Reading a minibinder interface through its mutants

The target is a zinc finger CGNR domain-containing protein from Actinomycetes, possibly just one domain of it: MLPDEVVPVRLMATVWADTSGLHDDLRTREDLDAWLDDVGVERGSRQSSAAELALARRLRDAVRRLAAQVTADDRQSPTVDVDTALSDLNDLVTHLPVPQLTFADGKLRETSSRGASPVVTGLARVARESIALLGGPEATKLQACYAPGCVLYFMKTHPRREWCSVACGNRARAARHYEKIRSTR

The starting design is a 69-residue minibinder: MSKLEELEKRFKEVYEKLGGKVSEEDYQEVLKDLLDPVELIIYEGNPNKEKDIENIFKRMVFFLYEFAK

Folding the sequences together gives this model.
């Protein structure tokens, strides 16, 4: 969902709704692999583990909870509290490799700390990007989409943009016109 | 003539054919809901813009007919 949005917003959009109810695009290890490929996060050649799937789902729920806080969203939020969401987000980012200095063969050489798996490293980069969005100057552009039945967030990149998509805008305007027609009978 | 001006002309022709069955207030509300999203689509430069614009036009024409009933 929302292929033109930044990766943290696309992560949140793995929970979406239609007339059938709420849907989750990160239920299985295969779902995670497909999502990482879709957003262009390197993951290596192996299938994601169950632990990596659980970590991705925790990251998503943390980012959604914090997005609800930033946007003052009064729709139904994830059940995780703000303090747990902050801890989950901040803990994950610590898995990014950091530079190391080594002495080998009579020379100083820069290396990286031994990183986590490609999947965990990729999720840590998404966590860092999420921190930059939620705590940075672009946070004021993040908005909840209040089109009927929508649960998504989007970036308000233009003053007239009120919904996450053309389809949501069409549905919201249609609902308004139907209500006016019904009320004037 | 701009795309917005072309769409407004076509939309006004539909309004006029309805022979006063739609109030000017209702016409202006539906017209705004045609032009505002089309202006945004043109600004963003979406590759599917012609299809999205035509869908919005058709939806707003449908509502003119509904207001005329």
């Amino acid at each position: 969902m929302l292929p033109d949005e930044v990766v943290p917003v696309r992560l949140m959009a793995t929970v979406w709704a239609d007339t059938s109810g709420l849907h989750d695009d990160l239920r299985t290890r295969e779902d995670l692999d497909a999502w990482l490929d879709d957003v262009g996060v390197e993951r290596g050649s192996r299938q994601s583990s169950a632990a990596e799937l659980a970590l991705a789902r925790r990251l998503r729920d943390a980012v959604r909870r914090l997005a609800a806080q930033v946007t003052a969203d009064d729709r139904q939020s994830p059940t995780v509290d703000v303090d747990t969401a902050l801890s989950d987000l901040n803990d994950l980012v610590t898995h990014l490799p950091v530079p190391q200095l080594t002495f080998a063969d009579g020379k100083l050489r820069e290396t990286s700390s031994r990183g986590a798996s490609p999947v965990v490293t990729g999720l840590a980069r998404v966590a860092r990007e999420s921190i930059a969005l939620l705590g940075g100057p672009e946070a004021t552009k993040l908005q909840a989409c209040y089109a009927p039945g929508c649960v998504l967030y989007f970036m308000k990149t233009h003053p007239r943009r009120e919904w996450c998509s053309v389809a949501c805008g069409n549905r919201a305007r249609a609902a308004r016109h139907y209500e006016k027609i019904r009320s004037t009978r | 003539m701009s795309k917005l001006e072309e769409l407004e002309k076509r939309f006004k022709e539909v309004y006029e054919k309805l022979g006063g069955k739609v109030s000017e207030e209702d016409y202006q509300e539906v017209l705004k809901d045609l032009l505002d999203p089309v202006e945004l689509i043109i600004y963003e430069g979406n590759p599917n813009k012609e299809k999205d614009i035509e869908n919005i036009f058709k939806r707003m024409v449908f509502f003119l007919y509904e207001f005329a009933k």

The site consists of a helical stretch of the target, from Val166 to Ile181, and a loop carrying His158, Arg160 and Arg161. The binder's second helix brings acidic side chains to this positively charged surface, while its third contributes a cluster of phenylalanines. Throughout, residues numbered above 150 belong to the target and the rest to the binder.

All structures and binding outcomes here are computed predictions, with no affinity measurements behind them. Each mutant is compared with the baseline, the best design so far, which at first is the starting sequence.

What does E66D do on the binder's third helix?

Result: Computed binding goes down sharply. Glu66 packs against the target's Ile181, whereas the mutant has no reliable placement on the target. Aspartate keeps the charge but is shorter and less suited to helices, though so small a contact hardly explains so large a loss.

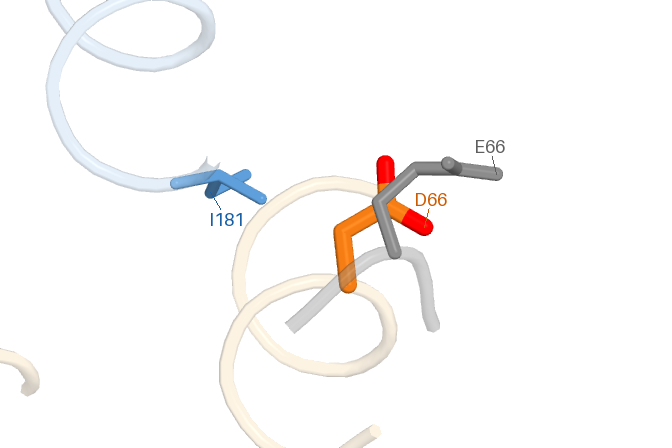
E66D beside the target's Ile181, with the old side chain gray, the new one orange and target residues blue. Only one of the repeated predictions is pictured each time, with dashes for its possible hydrogen bonds; the text counts only contacts that most of the models share.

How does Y43F fare on the second helix?

Result: It is predicted to be tolerated, with no clear gain, so the baseline stays. Phe43 rests against the target's His158 just as Tyr43 does, suggesting that the ring makes this contact and the hydroxyl is dispensable.

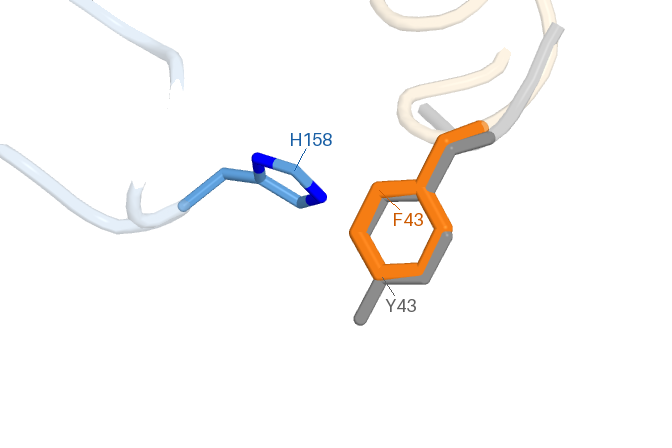
Y43F and the target's His158.

What happens with F62W+F63W+E66D on the third helix?

Result: Computed binding is about the same, and the baseline stands. Trp62 loses Phe62's contact with the target's Tyr178. Trp63 keeps Ala174 and His177 but trades Tyr178 and Ile181 for Arg173. Asp66 packs on Ile181 and hydrogen-bonds to His177, while the binder's Asp33 loses its own bond to that histidine. The tryptophans apparently rearrange the interface enough to accommodate E66D, so its effect depends on its neighbors.

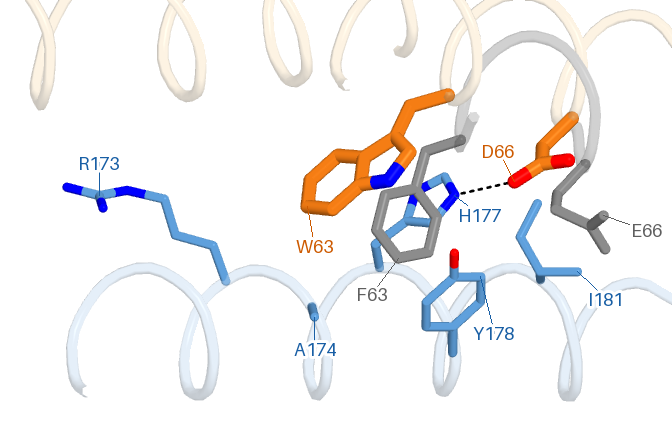
F63W and E66D with the target's Arg173, Ala174, His177, Tyr178 and Ile181.

What about D33Y, on the second helix?

Result: This mutant is predicted to bind far worse. Asp33 packs against the target's Arg173, forms a salt bridge with Arg176 and hydrogen-bonds to His177. With tyrosine, no dependable complex emerges. A bulky, neutral ring probably cannot replace a compact negative charge among these side chains.

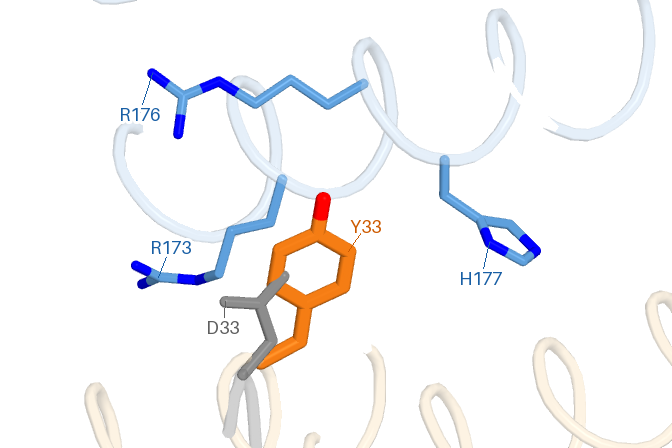
D33Y with the target's Arg173, Arg176 and His177.

How does the third helix respond to F63K?

Result: The substitution is expected to reduce affinity greatly. Phe63 nestles among the target's Ala174, His177, Tyr178 and Ile181, and the lysine mutant finds no convincing fit. It likely suffers both from losing the ring and from bringing a charge into a largely nonpolar patch.

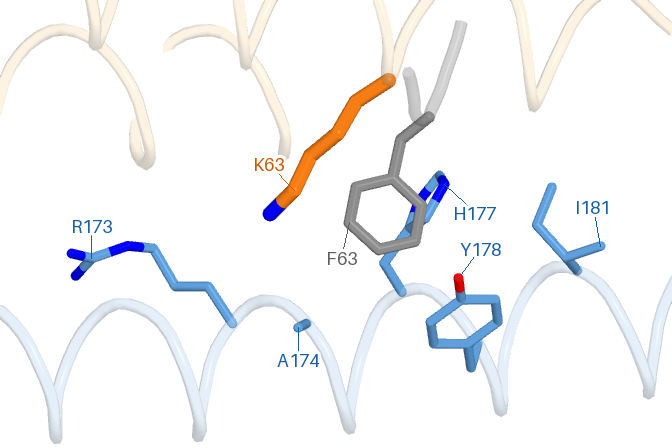
F63K with the target's Arg173, Ala174, His177, Tyr178 and Ile181.

What comes of D26Y+I56A+E66W, spread over both helices?

Result: Computed binding falls steeply, and the mutant's position on the target is uncertain. In the baseline, Asp26 forms a salt bridge with the target's Lys180, Ile56 grazes Asn170, and Glu66 lies against Ile181. The lost charges, smaller alanine and added bulk could each contribute.

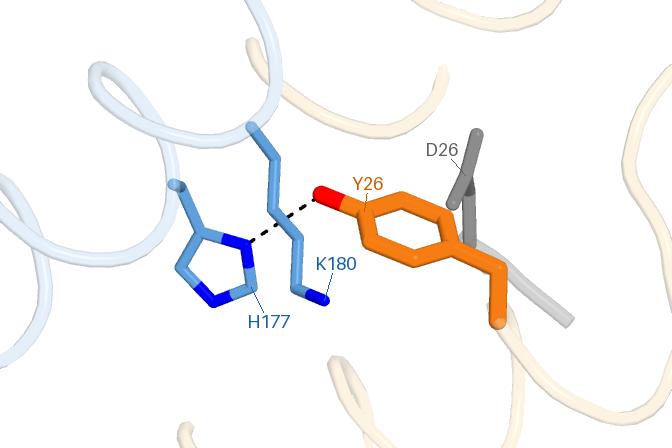
D26Y with the target's His177 and Lys180.

Where does E39L+L40Q+E66D leave the design?

Result: It is predicted to bind much worse, with no settled binding mode. Leucine cannot form Glu39's salt bridge to the target's Arg160, and glutamine puts a polar group where Leu40 packs against His158 and Arg161. However, E66D is predicted to be very damaging alone, so the other substitutions cannot be judged here.

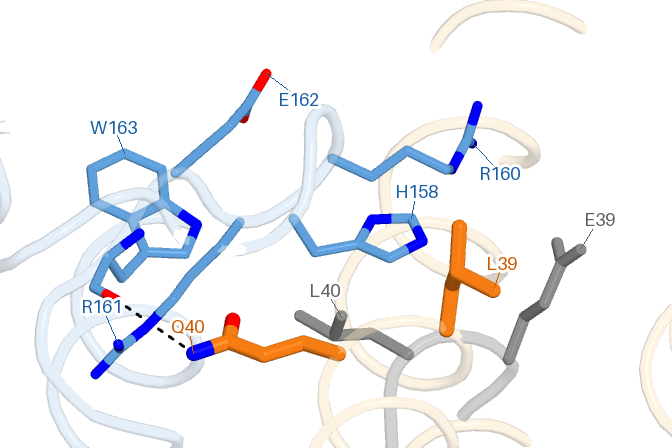
L40Q and E39L with the target's His158, Arg160, Arg161, Glu162 and Trp163.

What is the effect of F63M?

Result: It is predicted to be severely damaging. Methionine is hydrophobic, yet the mutant yields no trustworthy complex to preserve Phe63's packing around the target's His177 and Tyr178. Since tryptophan is tolerated in a combination, the patch seems to favor a broad aromatic face over a flexible chain.

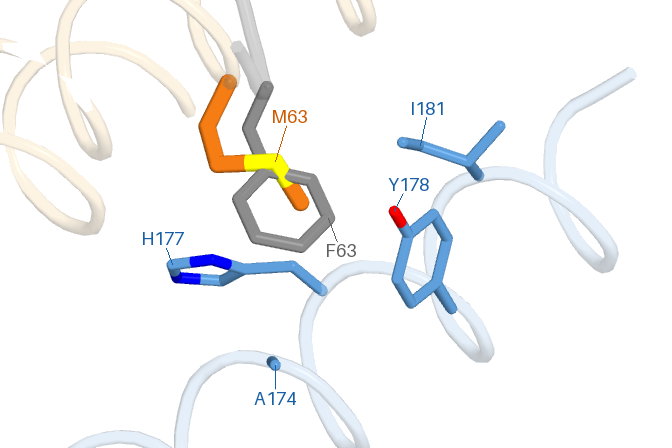
F63M with the target's Ala174, His177, Tyr178 and Ile181.

How does E39K+E66S+F67Y compare with the baseline?

Result: Computed binding drops a long way, and the mutant cannot be placed reliably. Lys39 reverses the charge that pairs with the target's Arg160, Ser66 shortens the side chain touching Ile181, and Tyr67 adds a hydroxyl to the ring against Lys180 and Ile181. Charge repulsion is a plausible cause, but no substitution is isolated.

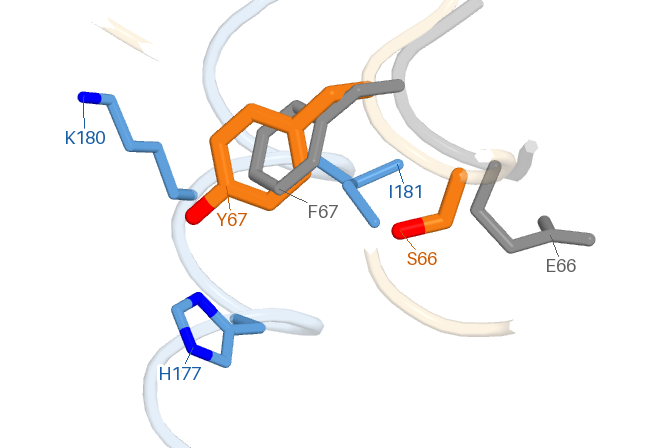
F67Y and E66S, overlaid on the baseline's pose, with the target's His177, Lys180 and Ile181.

What does V30Q change on the second helix?

Result: The mutant is expected to lose a great deal of affinity. Val30 only brushes the target's His177, yet glutamine leaves the complex poorly defined. That light contact does not explain the loss. Perhaps a nonpolar residue here also supports the binder's own packing.

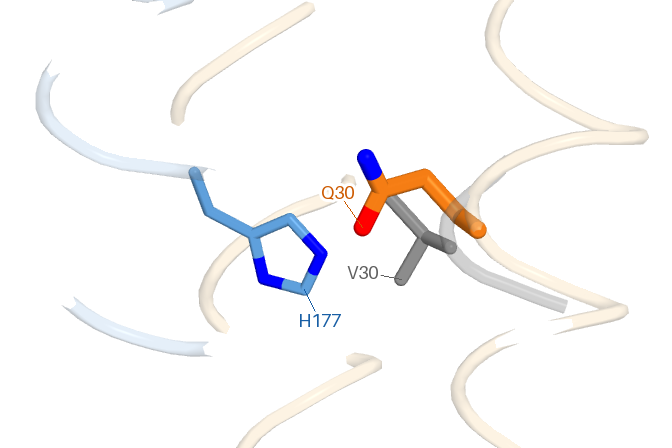
V30Q and the target's His177.

What happens with D33S+Y43F+F63E?

Result: Predicted binding is far worse, with no credible arrangement of the two proteins. Ser33 lacks the charge for Asp33's salt bridge to the target's Arg176, and Glu63 replaces the ring beside Ala174 and Tyr178 with an acid. Y43F is tolerated alone, so suspicion falls on the other two.

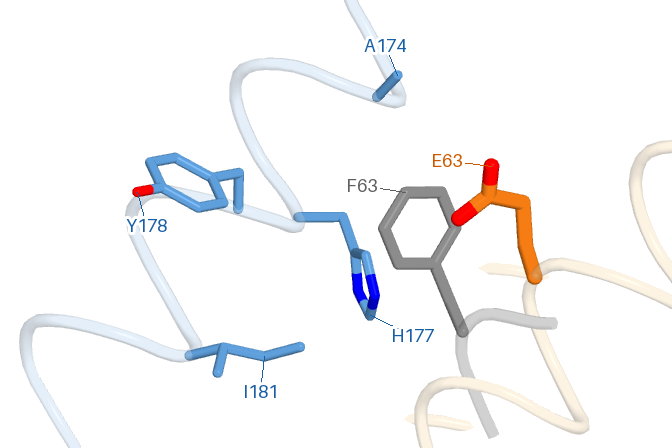
F63E with the target's Ala174, His177, Tyr178 and Ile181.

How does F67K fare near the binder's C-terminus?

Result: Computed binding holds roughly steady, and the baseline is retained. Phe67 packs against the target's Lys180 and Ile181, while Lys67 only skims them and His177. The binder's Glu29 now packs on Lys180, and Asp26 loses its salt bridge there. Position 67 appears more forgiving than position 63.

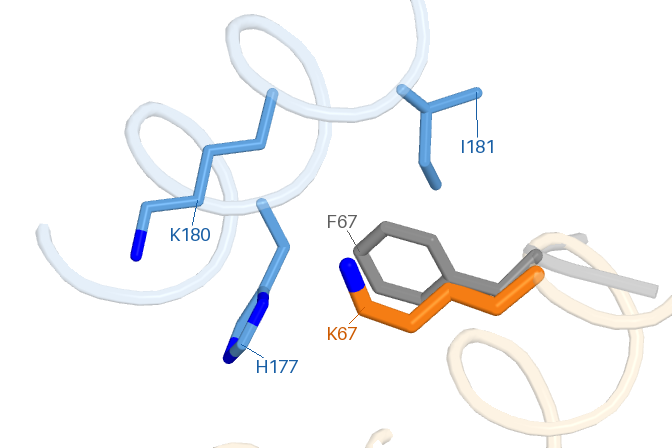
F67K with the target's His177, Lys180 and Ile181.

What does E66P do to the design?

Result: It is expected to reduce affinity drastically. Glu66's contact with the target's Ile181 gives way to an uncertain placement of the whole binder. Proline cannot donate a backbone hydrogen bond, so it may distort the helix that presents Phe63 and Phe67.

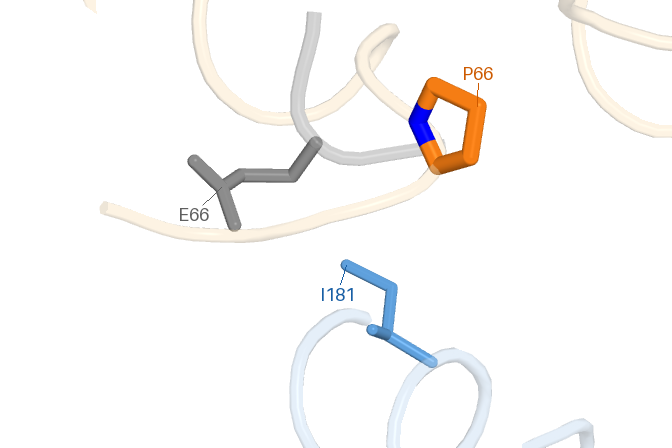
E66P, overlaid on the baseline's pose, with the target's Ile181.

What follows from E39F on the second helix?

Result: The substitution is predicted to be tolerated, without displacing the baseline. Glu39's salt bridge to the target's Arg160 is replaced by Phe39 packing against His158 and Arg160, and the binder's Asp33 gains a salt bridge to Arg173. Aromatic rings can lie against arginine, which may offset the lost charge pair.

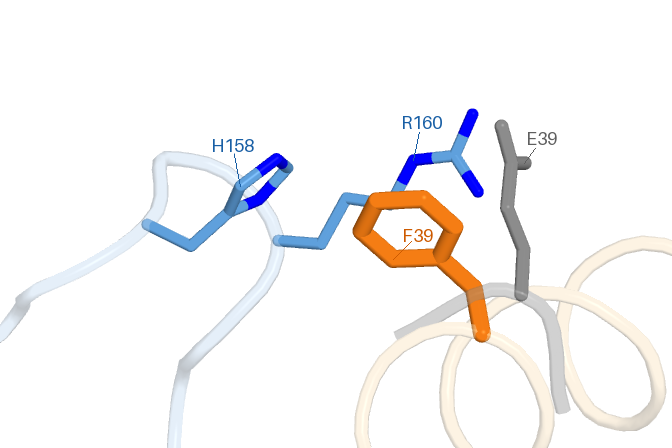
E39F with the target's His158 and Arg160.

What does F63E do by itself?

Result: Computed binding goes down heavily, and no well-defined complex remains. Phe63's packing on the target's Ala174, His177, Tyr178 and Ile181 evidently cannot be exchanged for a carboxylate, even on a generally positive surface. This substitution alone could account for the loss in D33S+Y43F+F63E.

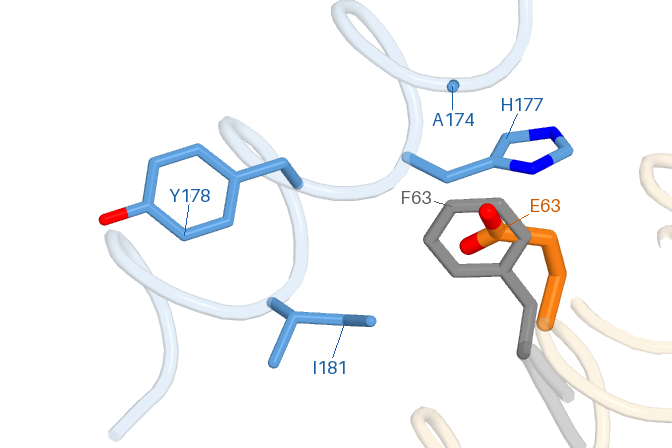
F63E alone, with the target's Ala174, His177, Tyr178 and Ile181.

How does V30L+N46D+F67Y turn out?

Result: It is predicted to bind better and becomes the baseline. Leu30 packs against the target's His177, which Val30 only brushes. Tyr67 keeps the contacts with Lys180 and Ile181, and now both packs on and hydrogen-bonds to His177. The binder's Glu29 also reaches that histidine. In a binder loop, Asp46 lightly touches Val166, whereas Asn46 has no lasting contact. Enclosing His177 more fully may explain the gain, but no single substitution can take the credit.

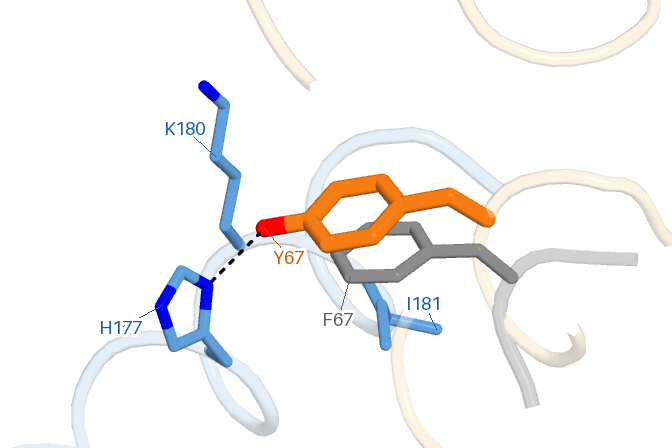
F67Y with the target's His177, Lys180 and Ile181.

What does D36N+P37V+E39Q do to this new baseline?

Result: The combination is predicted to be highly damaging and leaves the binding mode unresolved. Asp36 and Glu39 both form salt bridges with the target's Arg160, and Pro37 packs on Arg173. The amides remove both charges, while valine may alter the helix's local shape. Either change could be responsible.

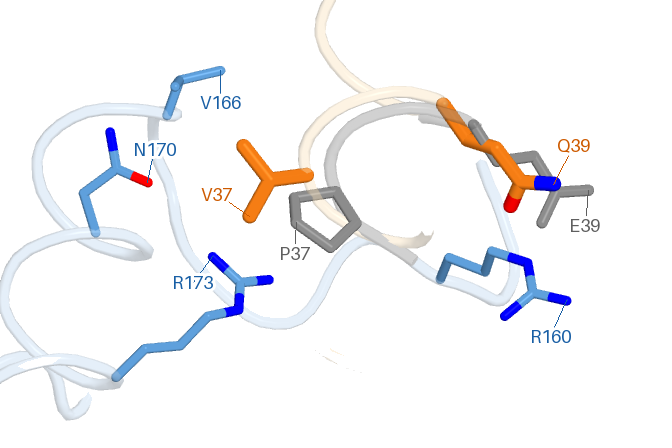
P37V and E39Q with the target's Arg160, Val166, Asn170 and Arg173.

What is the effect of R59I on the third helix?

Result: It is expected to enhance affinity, and the mutant becomes the baseline. Ile59 packs against the target's Asn170, as Arg59 does, while the binder's Glu66 loses its packing on Ile181 and a salt bridge to Arg185. These contacts do not explain the gain. Removing a positive charge from beside an arginine-rich helix may help.

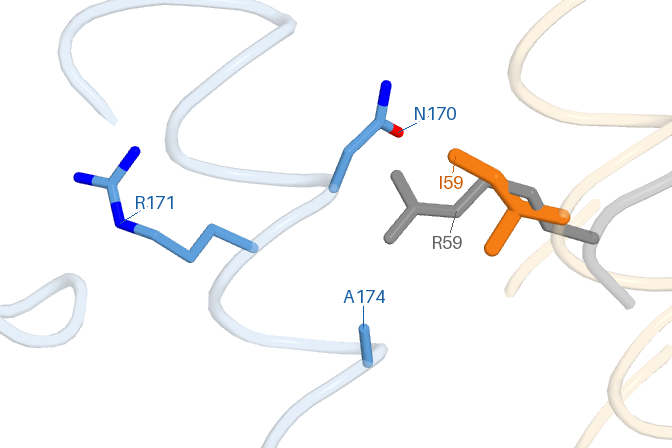
R59I with the target's Asn170, Arg171 and Ala174.

The best design overall carries V30L+N46D+R59I+F67Y and is predicted to bind far better than the start, with a confidently modelled interface: MSKLEELEKRFKEVYEKLGGKVSEEDYQELLKDLLDPVELIIYEGDPNKEKDIENIFKIMVFFLYEYAK

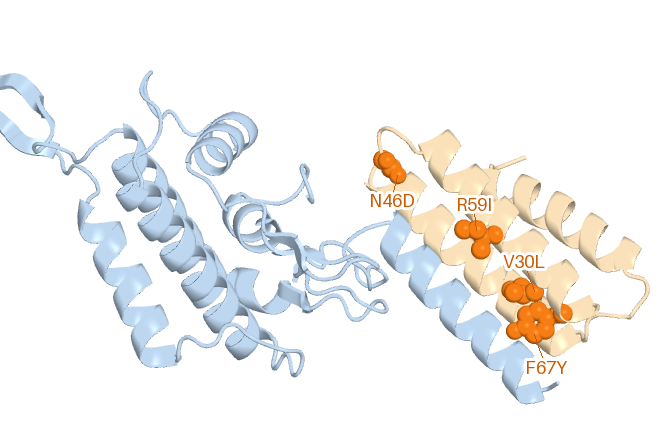
The whole final complex, with the target pale blue, the binder pale orange and the side chains that differ from the start as orange spheres.

For this target, the predictions favor an aromatic anchor beside an acidic helix. Binder position 63 wants a ring against the target's Ala174, His177, Tyr178 and Ile181, with phenylalanine the best supported. Asp33 should stay, facing Arg173, Arg176 and His177. Around it, Asp26 and Glu29 pair with Lys180, and Asp36 and Glu39 with Arg160, although position 39 also accepts phenylalanine.

Leu30 and Tyr67 against His177 are favored as a set with Asp46, and isoleucine is preferred over arginine at position 59. Leu40 and a tyrosine or phenylalanine at 43 cover the target's His158. Glutamate is the safest choice at 66, though its contacts do not show why.

The predictions argue against lysine, glutamate or methionine at 63, tyrosine at 33, glutamine at 30, and proline or an unaccompanied aspartate substitution at 66. They also suggest caution about neutralizing both acids facing Arg160, or placing a positive charge opposite it.